# Interface replacements in a minibinder against a Cytobacillus firmus protein

The target was a POU-specific domain-containing protein from Cytobacillus firmus, possibly represented here by a single domain.

Target sequence: MPWITLSTSRRIKYLKNELPKLKKLQSELDHDLFFPQVKTWYMLLRESWERAVEELLLNGVVERFNPSVQTQRLCKIKFTDEIVQLVTEGMTKTSTYVHDESQAIGRIIPSNDEMIEDLNMLEQFSKLFK

Starting minibinder, 75 residues: MSKYDIEVKEEKDEDGEEVTALIISKKGEVLLKITVTDEGKLRIKIKKYEFPYRVANKEDGLLLFQAFIEEAKKN

A model of the two together, with the target as the first chain:
């Protein structure tokens, strides 16, 4: 199935499965060739946060490819400080790697543990809606 | 006794389009802003991050407003 149609949970599984592959590529590629792979992974993580807002926060009431509001789902909408905080933190962290700010300082490579932690934040968000 | 300040108003967006806006804030900080145009262009902004959507028309956007208003009032 195409990435754009995948649920939040399936995207989380995909991104988890890519981490060992990235660790292997890091040992094989120069920094300039490896960083684009990390950037791609964070681009997909950011897209997964956007999917999570649509799928979980909005509970499928509003979808990017279906303009009809699903009125029977409106009663399940949640709004809390924690929801706002987690979306904000997740989007902020992923934006750090998606935006190509400067060639002068190079591109910082996150640790494997840092990437796991960033993905766990999305998983934590998802659990608020179970 | 909601912890949130809730406002609905008419304004113009950055492109000059007329929008209806729901603004939910706490202690002067905007936490959620949802805007909808007459044509159904929907924008949901959580703090500084904006998420583009579309609904069939303005009235569907206002149903979404009502759901968030009711939930915010419960907390």
């Amino acid at each position: 199935m195409p990435w754009i149609t995948l649920s939040t949970s399936r995207r989380i599984k995909y991104l988890k499965n890519e981490l060992p592959k990235l660790k292997k590529l890091q040992s094989e590629l120069d920094h300039d060739l490896f960083f684009p792979q990390v950037k791609t992974w964070y681009m997909l993580l950011r897209e997964s946060w956007e999917r999570a807002v649509e799928e979980l926060l909005l509970n499928g009431v509003v979808e990017r490819f279906n303009p009809s509001v699903q009125t029977q789902r409106l009663c399940k909408i949640k709004f809390t400080d924690e929801i706002v905080q987690l979306v904000t933190e997740g989007m902020t962290k992923t934006s750090t790697y998606v935006h190509d700010e400067s060639q002068a300082i190079g591109r910082i490579i996150p640790s494997n543990d840092e990437m796991i932690e960033d993905l766990n934040m999305l998983e934590q968000f998802s659990k608020l809606f179970k | 006794m909601s912890k949130y300040d809730i406002e609905v108003k008419e304004e113009k967006d950055e492109d000059g389009e007329e929008v209806t806006a729901l603004i939910i804030s706490k202690k002067g900080e905007v936490l959620l802003k949802i805007t909808v145009t007459d044509e159904g262009k929907l924008r949901i902004k959580i703090k500084k991050y904006e998420f583009p959507y579309r609904v069939a028309n303005k009235e569907d956007g206002l149903l979404l407003f009502q759901a968030f208003i009711e939930e915010a009032k419960k907390n």

The target site combined hydrophobic helix residues (Val53, Leu57, Leu58, Val84, Val87, Met91) with loops bearing Val62, Pro67, Ile77 and Phe79, and included the acidic Asp81. All structures and outcomes were predictions of interface quality, untested by experiment.

Each mutant was built on and compared with the template, the best design up to that point. Below, replaced residues belong to the binder and the residues they touch to the target.

## 1. Leu31 to Trp, Phe51 to Met, Glu71 to Met

Leu31 rested on Val84, Phe51 on Glu50, Val53, Val87 and Met91, and Glu71 on Ile77, Lys78 and Phe79. The modelled interface deteriorated sharply. Trp31 added Asp81 and Met71 kept the same partners, but Met51 held only Val53, suggesting that the ring had bridged the target helices.

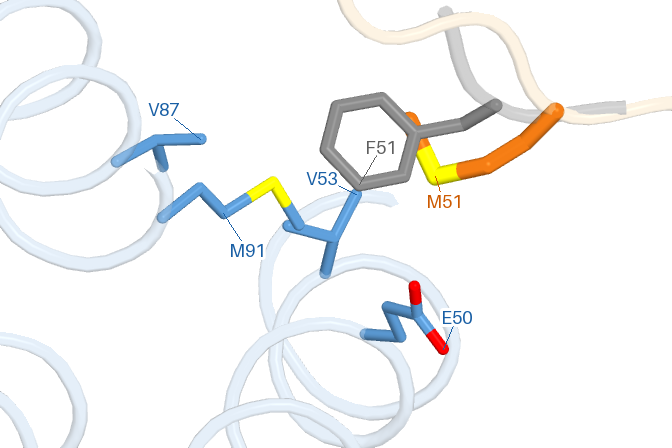
Phe51 to Met near target Glu50, Val53, Val87 and Met91, with the old side chain gray, the new orange and the target blue. Dashes in these pictures mark polar contacts in a single prediction; some don't hold up in repeat predictions, and the text doesn't count them.

## 2. Arg54 to Pro, Asp60 to His

Arg54 grazed Val62 and Glu63, while Asp60 lay against Val69. The calculation strongly disfavored this mutant. Pro54 brushed Glu54, His60 had no steady partner, and the binder shifted, detaching its Glu71. Proline may have distorted the strand.

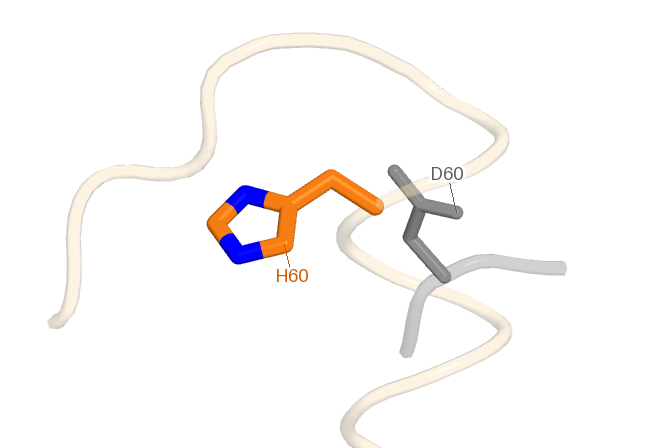
Asp60 to His, with the old binder overlaid on the new pose.

## 3. Lys47 to Arg, Tyr49 to Phe, Ala56 to Lys

Lys47 touched Val84 and Thr88. Tyr49 covered Thr88, Met91 and Thr92, hydrogen-bonding to the last, and Ala56 shared a backbone hydrogen bond with Pro67. The modelled interface improved, and this mutant became the template. Arg47 and Phe49 preserved the packing, although the Thr92 bonds disappeared and Lys56 only grazed Pro67. The hydroxyl seemed dispensable, but the contacts did not explain the gain.

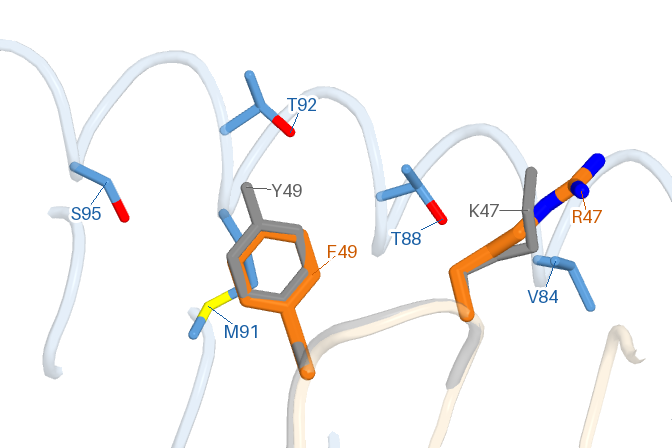
Tyr49 to Phe and Lys47 to Arg beside target Val84, Thr88, Met91 and Thr92.

## 4. Arg47 to Glu, Leu64 to Asn

Arg47 contacted Val84 and Thr88, and Leu64 met Val61. This pair was disfavored. Glu47 lost Val84, and Asn64 only skimmed its hydrophobic neighbors, which probably suited an amide poorly.

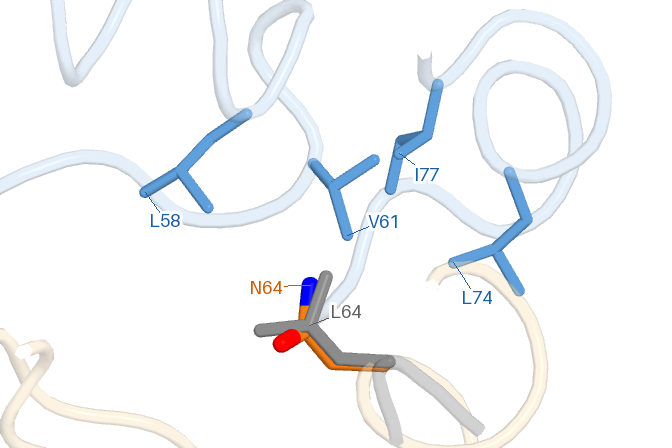
Leu64 to Asn among target Leu58, Val61, Leu74 and Ile77.

## 5. Ile46 to Thr, Ala67 to Gly, Glu71 to Tyr

Ile46 sat against Val84 and Val87, Ala67 against Leu74 and Ile77, and Glu71 along Ile77 to Phe79. A large deterioration followed in the model. Tyr71 kept the loop contacts, but Thr46 and Gly67 hardly reached the target, and binder Tyr4 and Asn75 lost hydrogen bonds. Reduced nonpolar surface and a helix loosened by glycine were plausible causes.

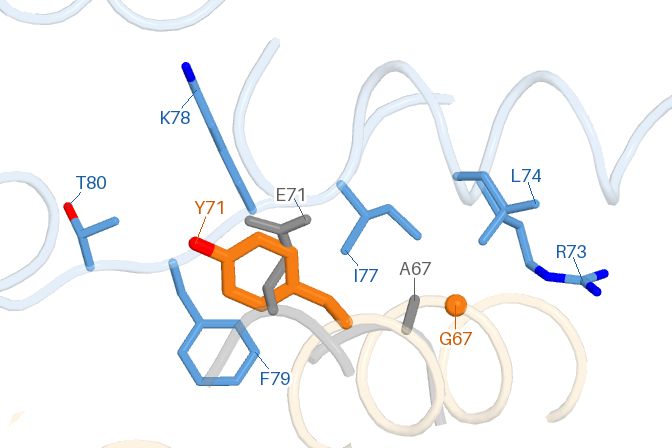
Glu71 to Tyr and Ala67 to Gly near target Leu74, Ile77, Lys78 and Phe79.

## 6. Lys56 to Arg, Leu64 to Asp

Lys56 brushed Pro67, and Leu64 leaned on Val61. The mutant was heavily disfavored. The binder moved, Arg56 found no steady partner, Asp64 grazed Phe65, and the binder helix lost packing on Ile77 and Phe79. A carboxylate was probably costly beside this hydrophobic surface.

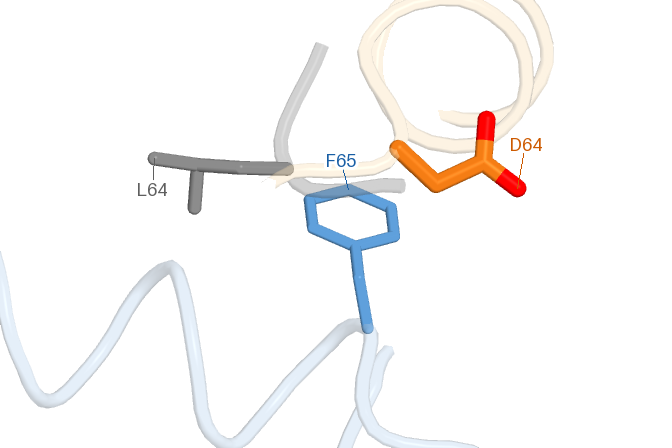
Leu64 to Asp near target Phe65, with the old binder overlaid on the new pose.

## 7. Ile24 to Phe, Arg54 to Gln, Ala72 to Trp

Ile24 contacted Phe79, which Ala72 just reached, and Arg54 grazed Val62. The modelled interface deteriorated. Phe24 stayed on Phe79, Gln54 brushed Phe65, and Trp72 made no lasting contact. The larger rings may have fitted poorly around Phe79.

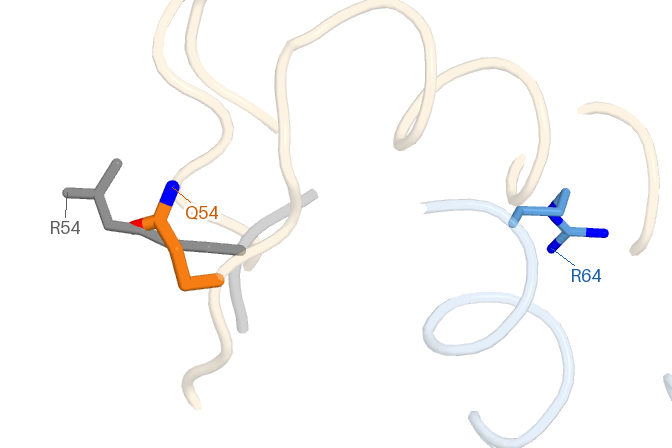
Arg54 to Gln beside target Arg64.

## 8. Ile44 to Lys, Phe49 to Tyr, Arg54 to Tyr

Ile44 met Leu58, Phe49 covered Thr88, Met91 and Thr92, and Arg54 skimmed Val62. The calculation disfavored the combination by a wide margin. Tyr49 regained a hydrogen bond to Thr92, but Tyr54 and Lys44 made only glancing contacts. Placing lysine's charge near target Val53, Leu57 and Leu58 was a likely penalty.

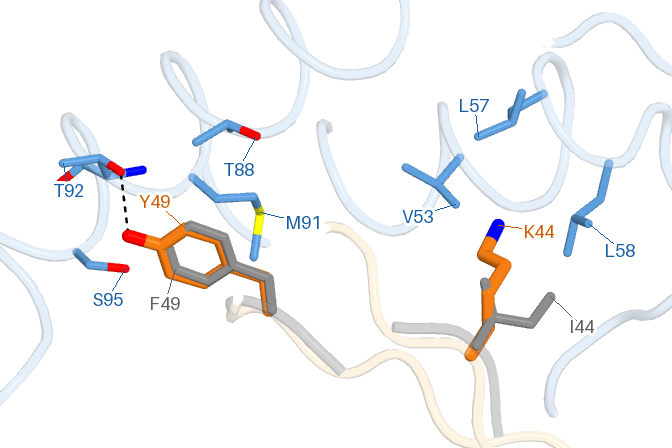
Phe49 to Tyr and Ile44 to Lys with target Val53, Leu58, Met91 and Thr92.

## 9. Ile46 to Val, Asn75 to Gln

Ile46 touched Val84 and Val87, and Asn75 hydrogen-bonded to the Phe79 backbone. The modelled interface was essentially unchanged, and the template was retained. Gln75 lost the bond, while Val46 kept both partners, suggesting that a smaller branched hydrophobe sufficed.

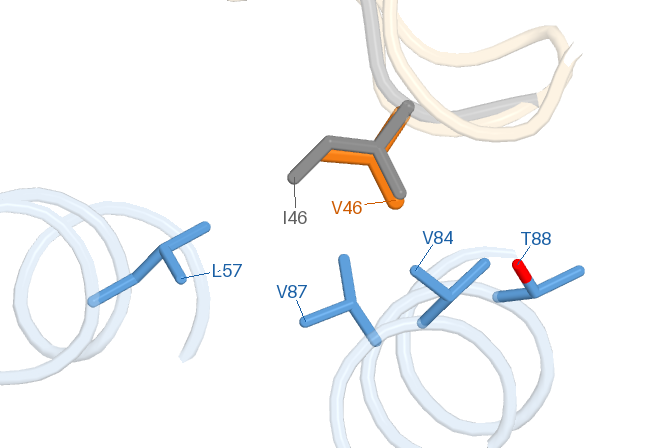
Ile46 to Val among target Leu57, Val84, Val87 and Thr88.

## 10. Ile24 to Val, Ile44 to Ala

Ile24 lay on Phe79 and Ile44 on Leu58. The calculation showed no clear preference, so the template stood. Val24 retained Phe79, and Ala44 lost contact. Binder Tyr53 gained contacts with target Glu50 and Val53, perhaps offsetting losses here and elsewhere. Position 44 apparently tolerated shrinkage better than charge.

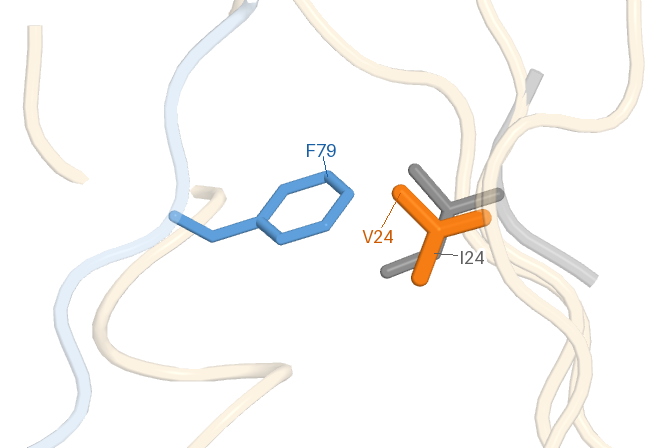
Ile24 to Val beside target Phe79.

## 11. Lys26 to Leu, Glu71 to Lys

Lys26 formed a salt bridge with Asp81, and Glu71 ran along Ile77 to Phe79. The calculation favored this mutant, which became the template. Leu26 packed against Asp81, as binder Leu31 now did, while Lys71 touched Ile77 and hydrogen-bonded to the Cys75 backbone. Lysine can donate to a backbone carbonyl whereas glutamate cannot, although either replacement could have produced the gain.

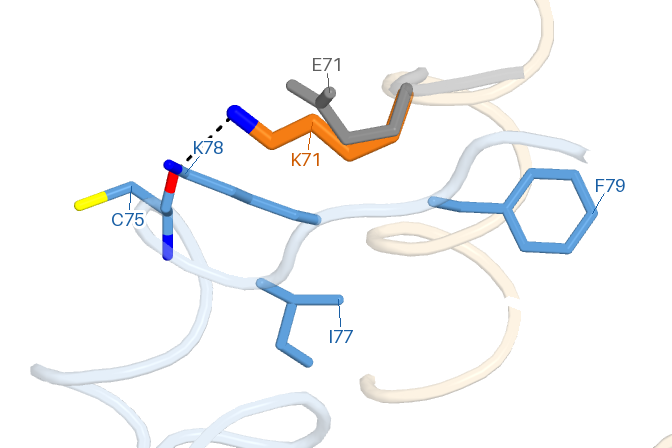
Glu71 to Lys near target Cys75, Ile77, Lys78 and Phe79.

## 12. Leu32 to Val, Lys71 to His

Leu32 contacted Phe79, and Lys71 engaged Cys75 and Ile77. The modelled interface deteriorated greatly. His71 hydrogen-bonded to the Ile77 and Phe79 backbones, but Val32 only brushed Val84, and binder Leu31 also left Phe79. Lost packing may have outweighed the new bonds.

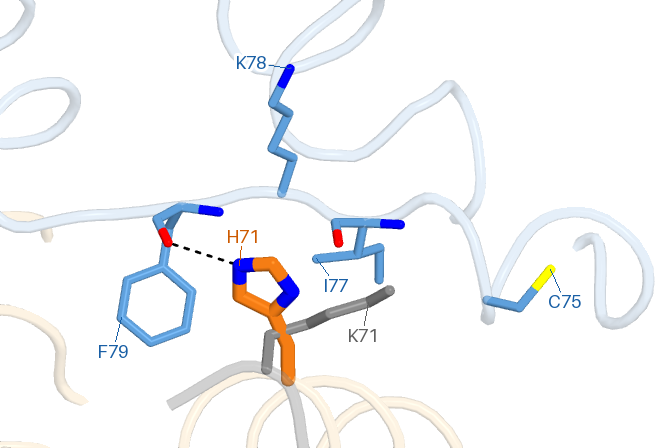
Lys71 to His near target Cys75, Ile77, Lys78 and Phe79.

## 13. Ala67 to Arg, Phe68 to Met

On the binder helix, Ala67 touched Leu74, and Phe68 spanned Leu57, Leu58, Ile77 and Phe79. These replacements were strongly disfavored. Arg67 added hydrogen bonds to the Leu74 and Cys75 backbones, but Met68 lost Leu57 and Leu58. Methionine probably filled this hydrophobic patch less well than the ring.

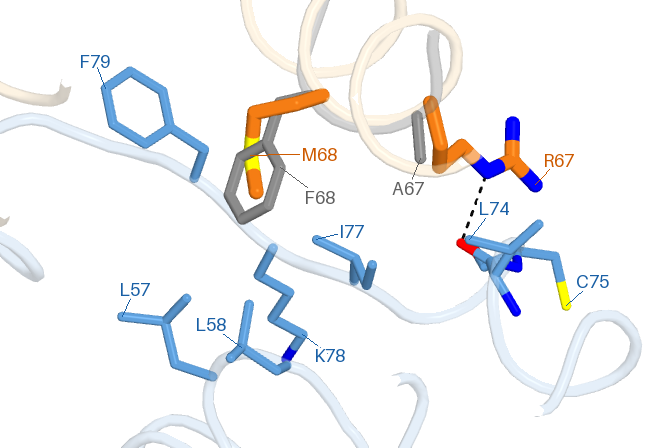
Phe68 to Met and Ala67 to Arg with target Leu57, Leu58, Leu74, Cys75 and Phe79.

## 14. Leu32 to Ala, Ile46 to Val, Phe68 to Leu

Leu32 met Phe79, Ile46 reached Val53, Val84 and Val87, and Phe68 occupied its hydrophobic patch. The interface deteriorated in the model. Ala32 kept Phe79, Val46 lost Val53, and Leu68 merely grazed Ile77 and Phe79. Since Val46 had been tolerated earlier, the missing ring was the likelier cause.

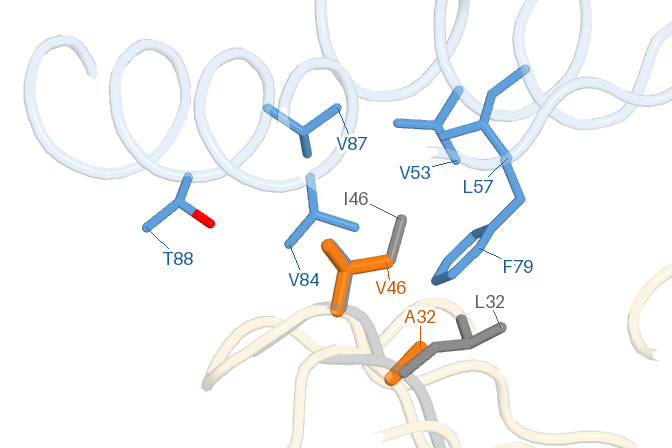
Ile46 to Val and Leu32 to Ala near target Val53, Phe79, Val84 and Val87.

## 15. Phe51 to Ala, Lys71 to Glu

Phe51 covered Glu50, Val53 and Met91, while Lys71 engaged Cys75 and Ile77. The calculation heavily disfavored the pair. Glu71 lay along Ile77 to Phe79 without the Cys75 bond, and Ala51 only skimmed Glu54. Binder Phe49 left Thr88 and Thr92 for Glu50, Val53 and Glu54, apparently filling one gap by opening another.

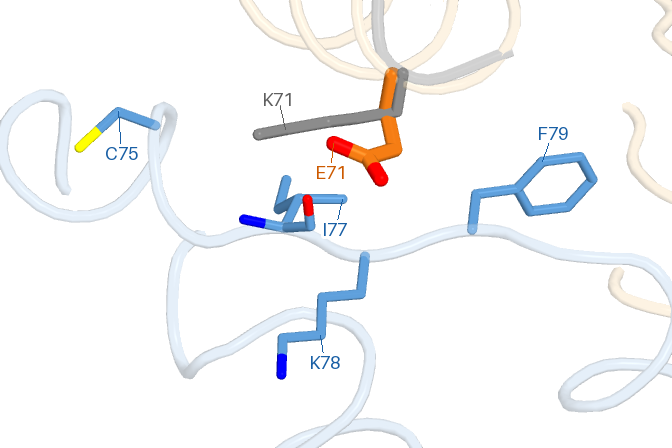
Lys71 to Glu near target Cys75, Ile77, Lys78 and Phe79.

## 16. Tyr53 to Ile, Leu64 to Lys, Phe68 to Met

Tyr53 contacted Glu54, Leu58 and Val62 to Arg64, Leu64 grazed Val61, Leu74 and Ile77, and Phe68 sat in its patch. The modelled interface deteriorated. In a shifted pose, Ile53 kept only Glu54 and Leu58, Met68 kept only Leu58, and Lys64 touched Val62 and hydrogen-bonded to Asn59. Removing both rings may have let the binder slide, bringing its Arg54 near the like charges of target Arg11 and Arg51.

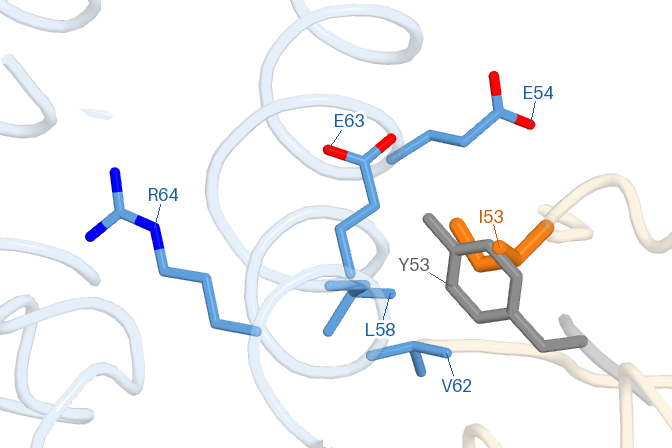
Tyr53 to Ile with target Glu54, Leu58, Val62, Glu63 and Arg64.

## 17. Leu31 to Arg, Val55 to Trp

Leu31 rested on Phe79, Asp81 and Val84, and Val55 on Val69. The mutant was strongly disfavored. Arg31 retained only Val84, Trp55 had no steady partner, and binder Leu26 and Tyr53 lost contacts. Compact hydrophobes seemed to fit both positions better.

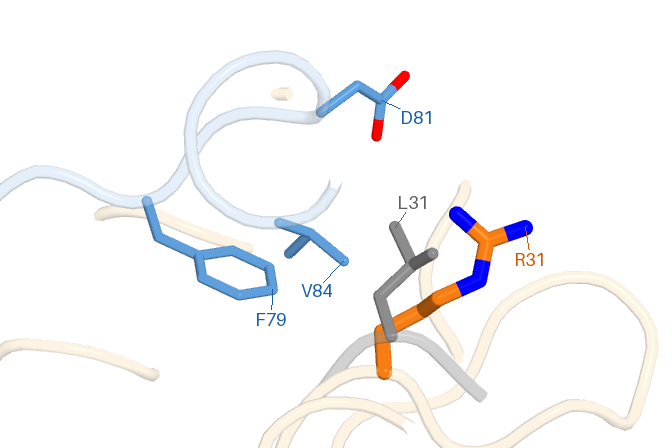
Leu31 to Arg near target Phe79, Asp81 and Val84.

## Final design and target preferences

The best design came from mutant 11 and carried Lys26 to Leu, Lys47 to Arg, Tyr49 to Phe, Ala56 to Lys and Glu71 to Lys. Its interface was confidently predicted and favored over the starting one.

Final sequence: MSKYDIEVKEEKDEDGEEVTALIISLKGEVLLKITVTDEGKLRIKIRKFEFPYRVKNKEDGLLLFQAFIEKAKKN

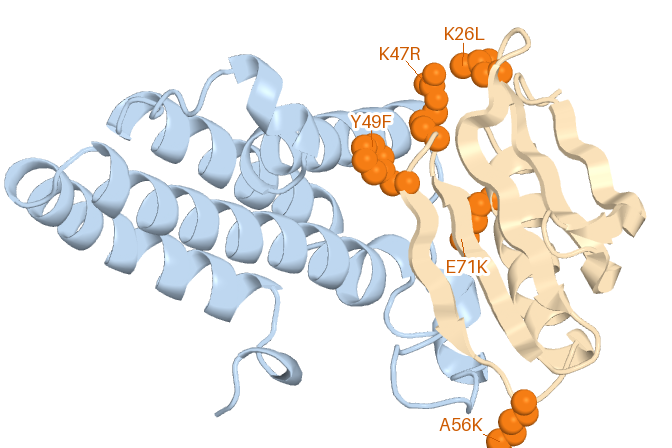
The final complex, with the target pale blue, the binder pale orange and side chains differing from the start as orange spheres.

Because replacements came in groups, individual preferences remained inferences. The predictions favored aromatic binder residues across the hydrophobic site: Phe49 and Phe51 on the helices, Tyr53 near target Leu58 and Val62, and Phe68 between target Leu58 and Phe79. Around these they favored aliphatic side chains at binder positions 31, 32, 46, 55 and 64, and Leu26 together with a Lys71 that reached the target backbone. Smaller hydrophobes were tolerated at 24, 44 and 46.

The calculation disfavored mutants that removed the rings at 51, 53 or 68, put charge at 44 or polarity at 64, enlarged 31, 55 or 72, or introduced strand proline or helical glycine. Extra hydrogen bonds did not rescue mutants that gave up central hydrophobic packing.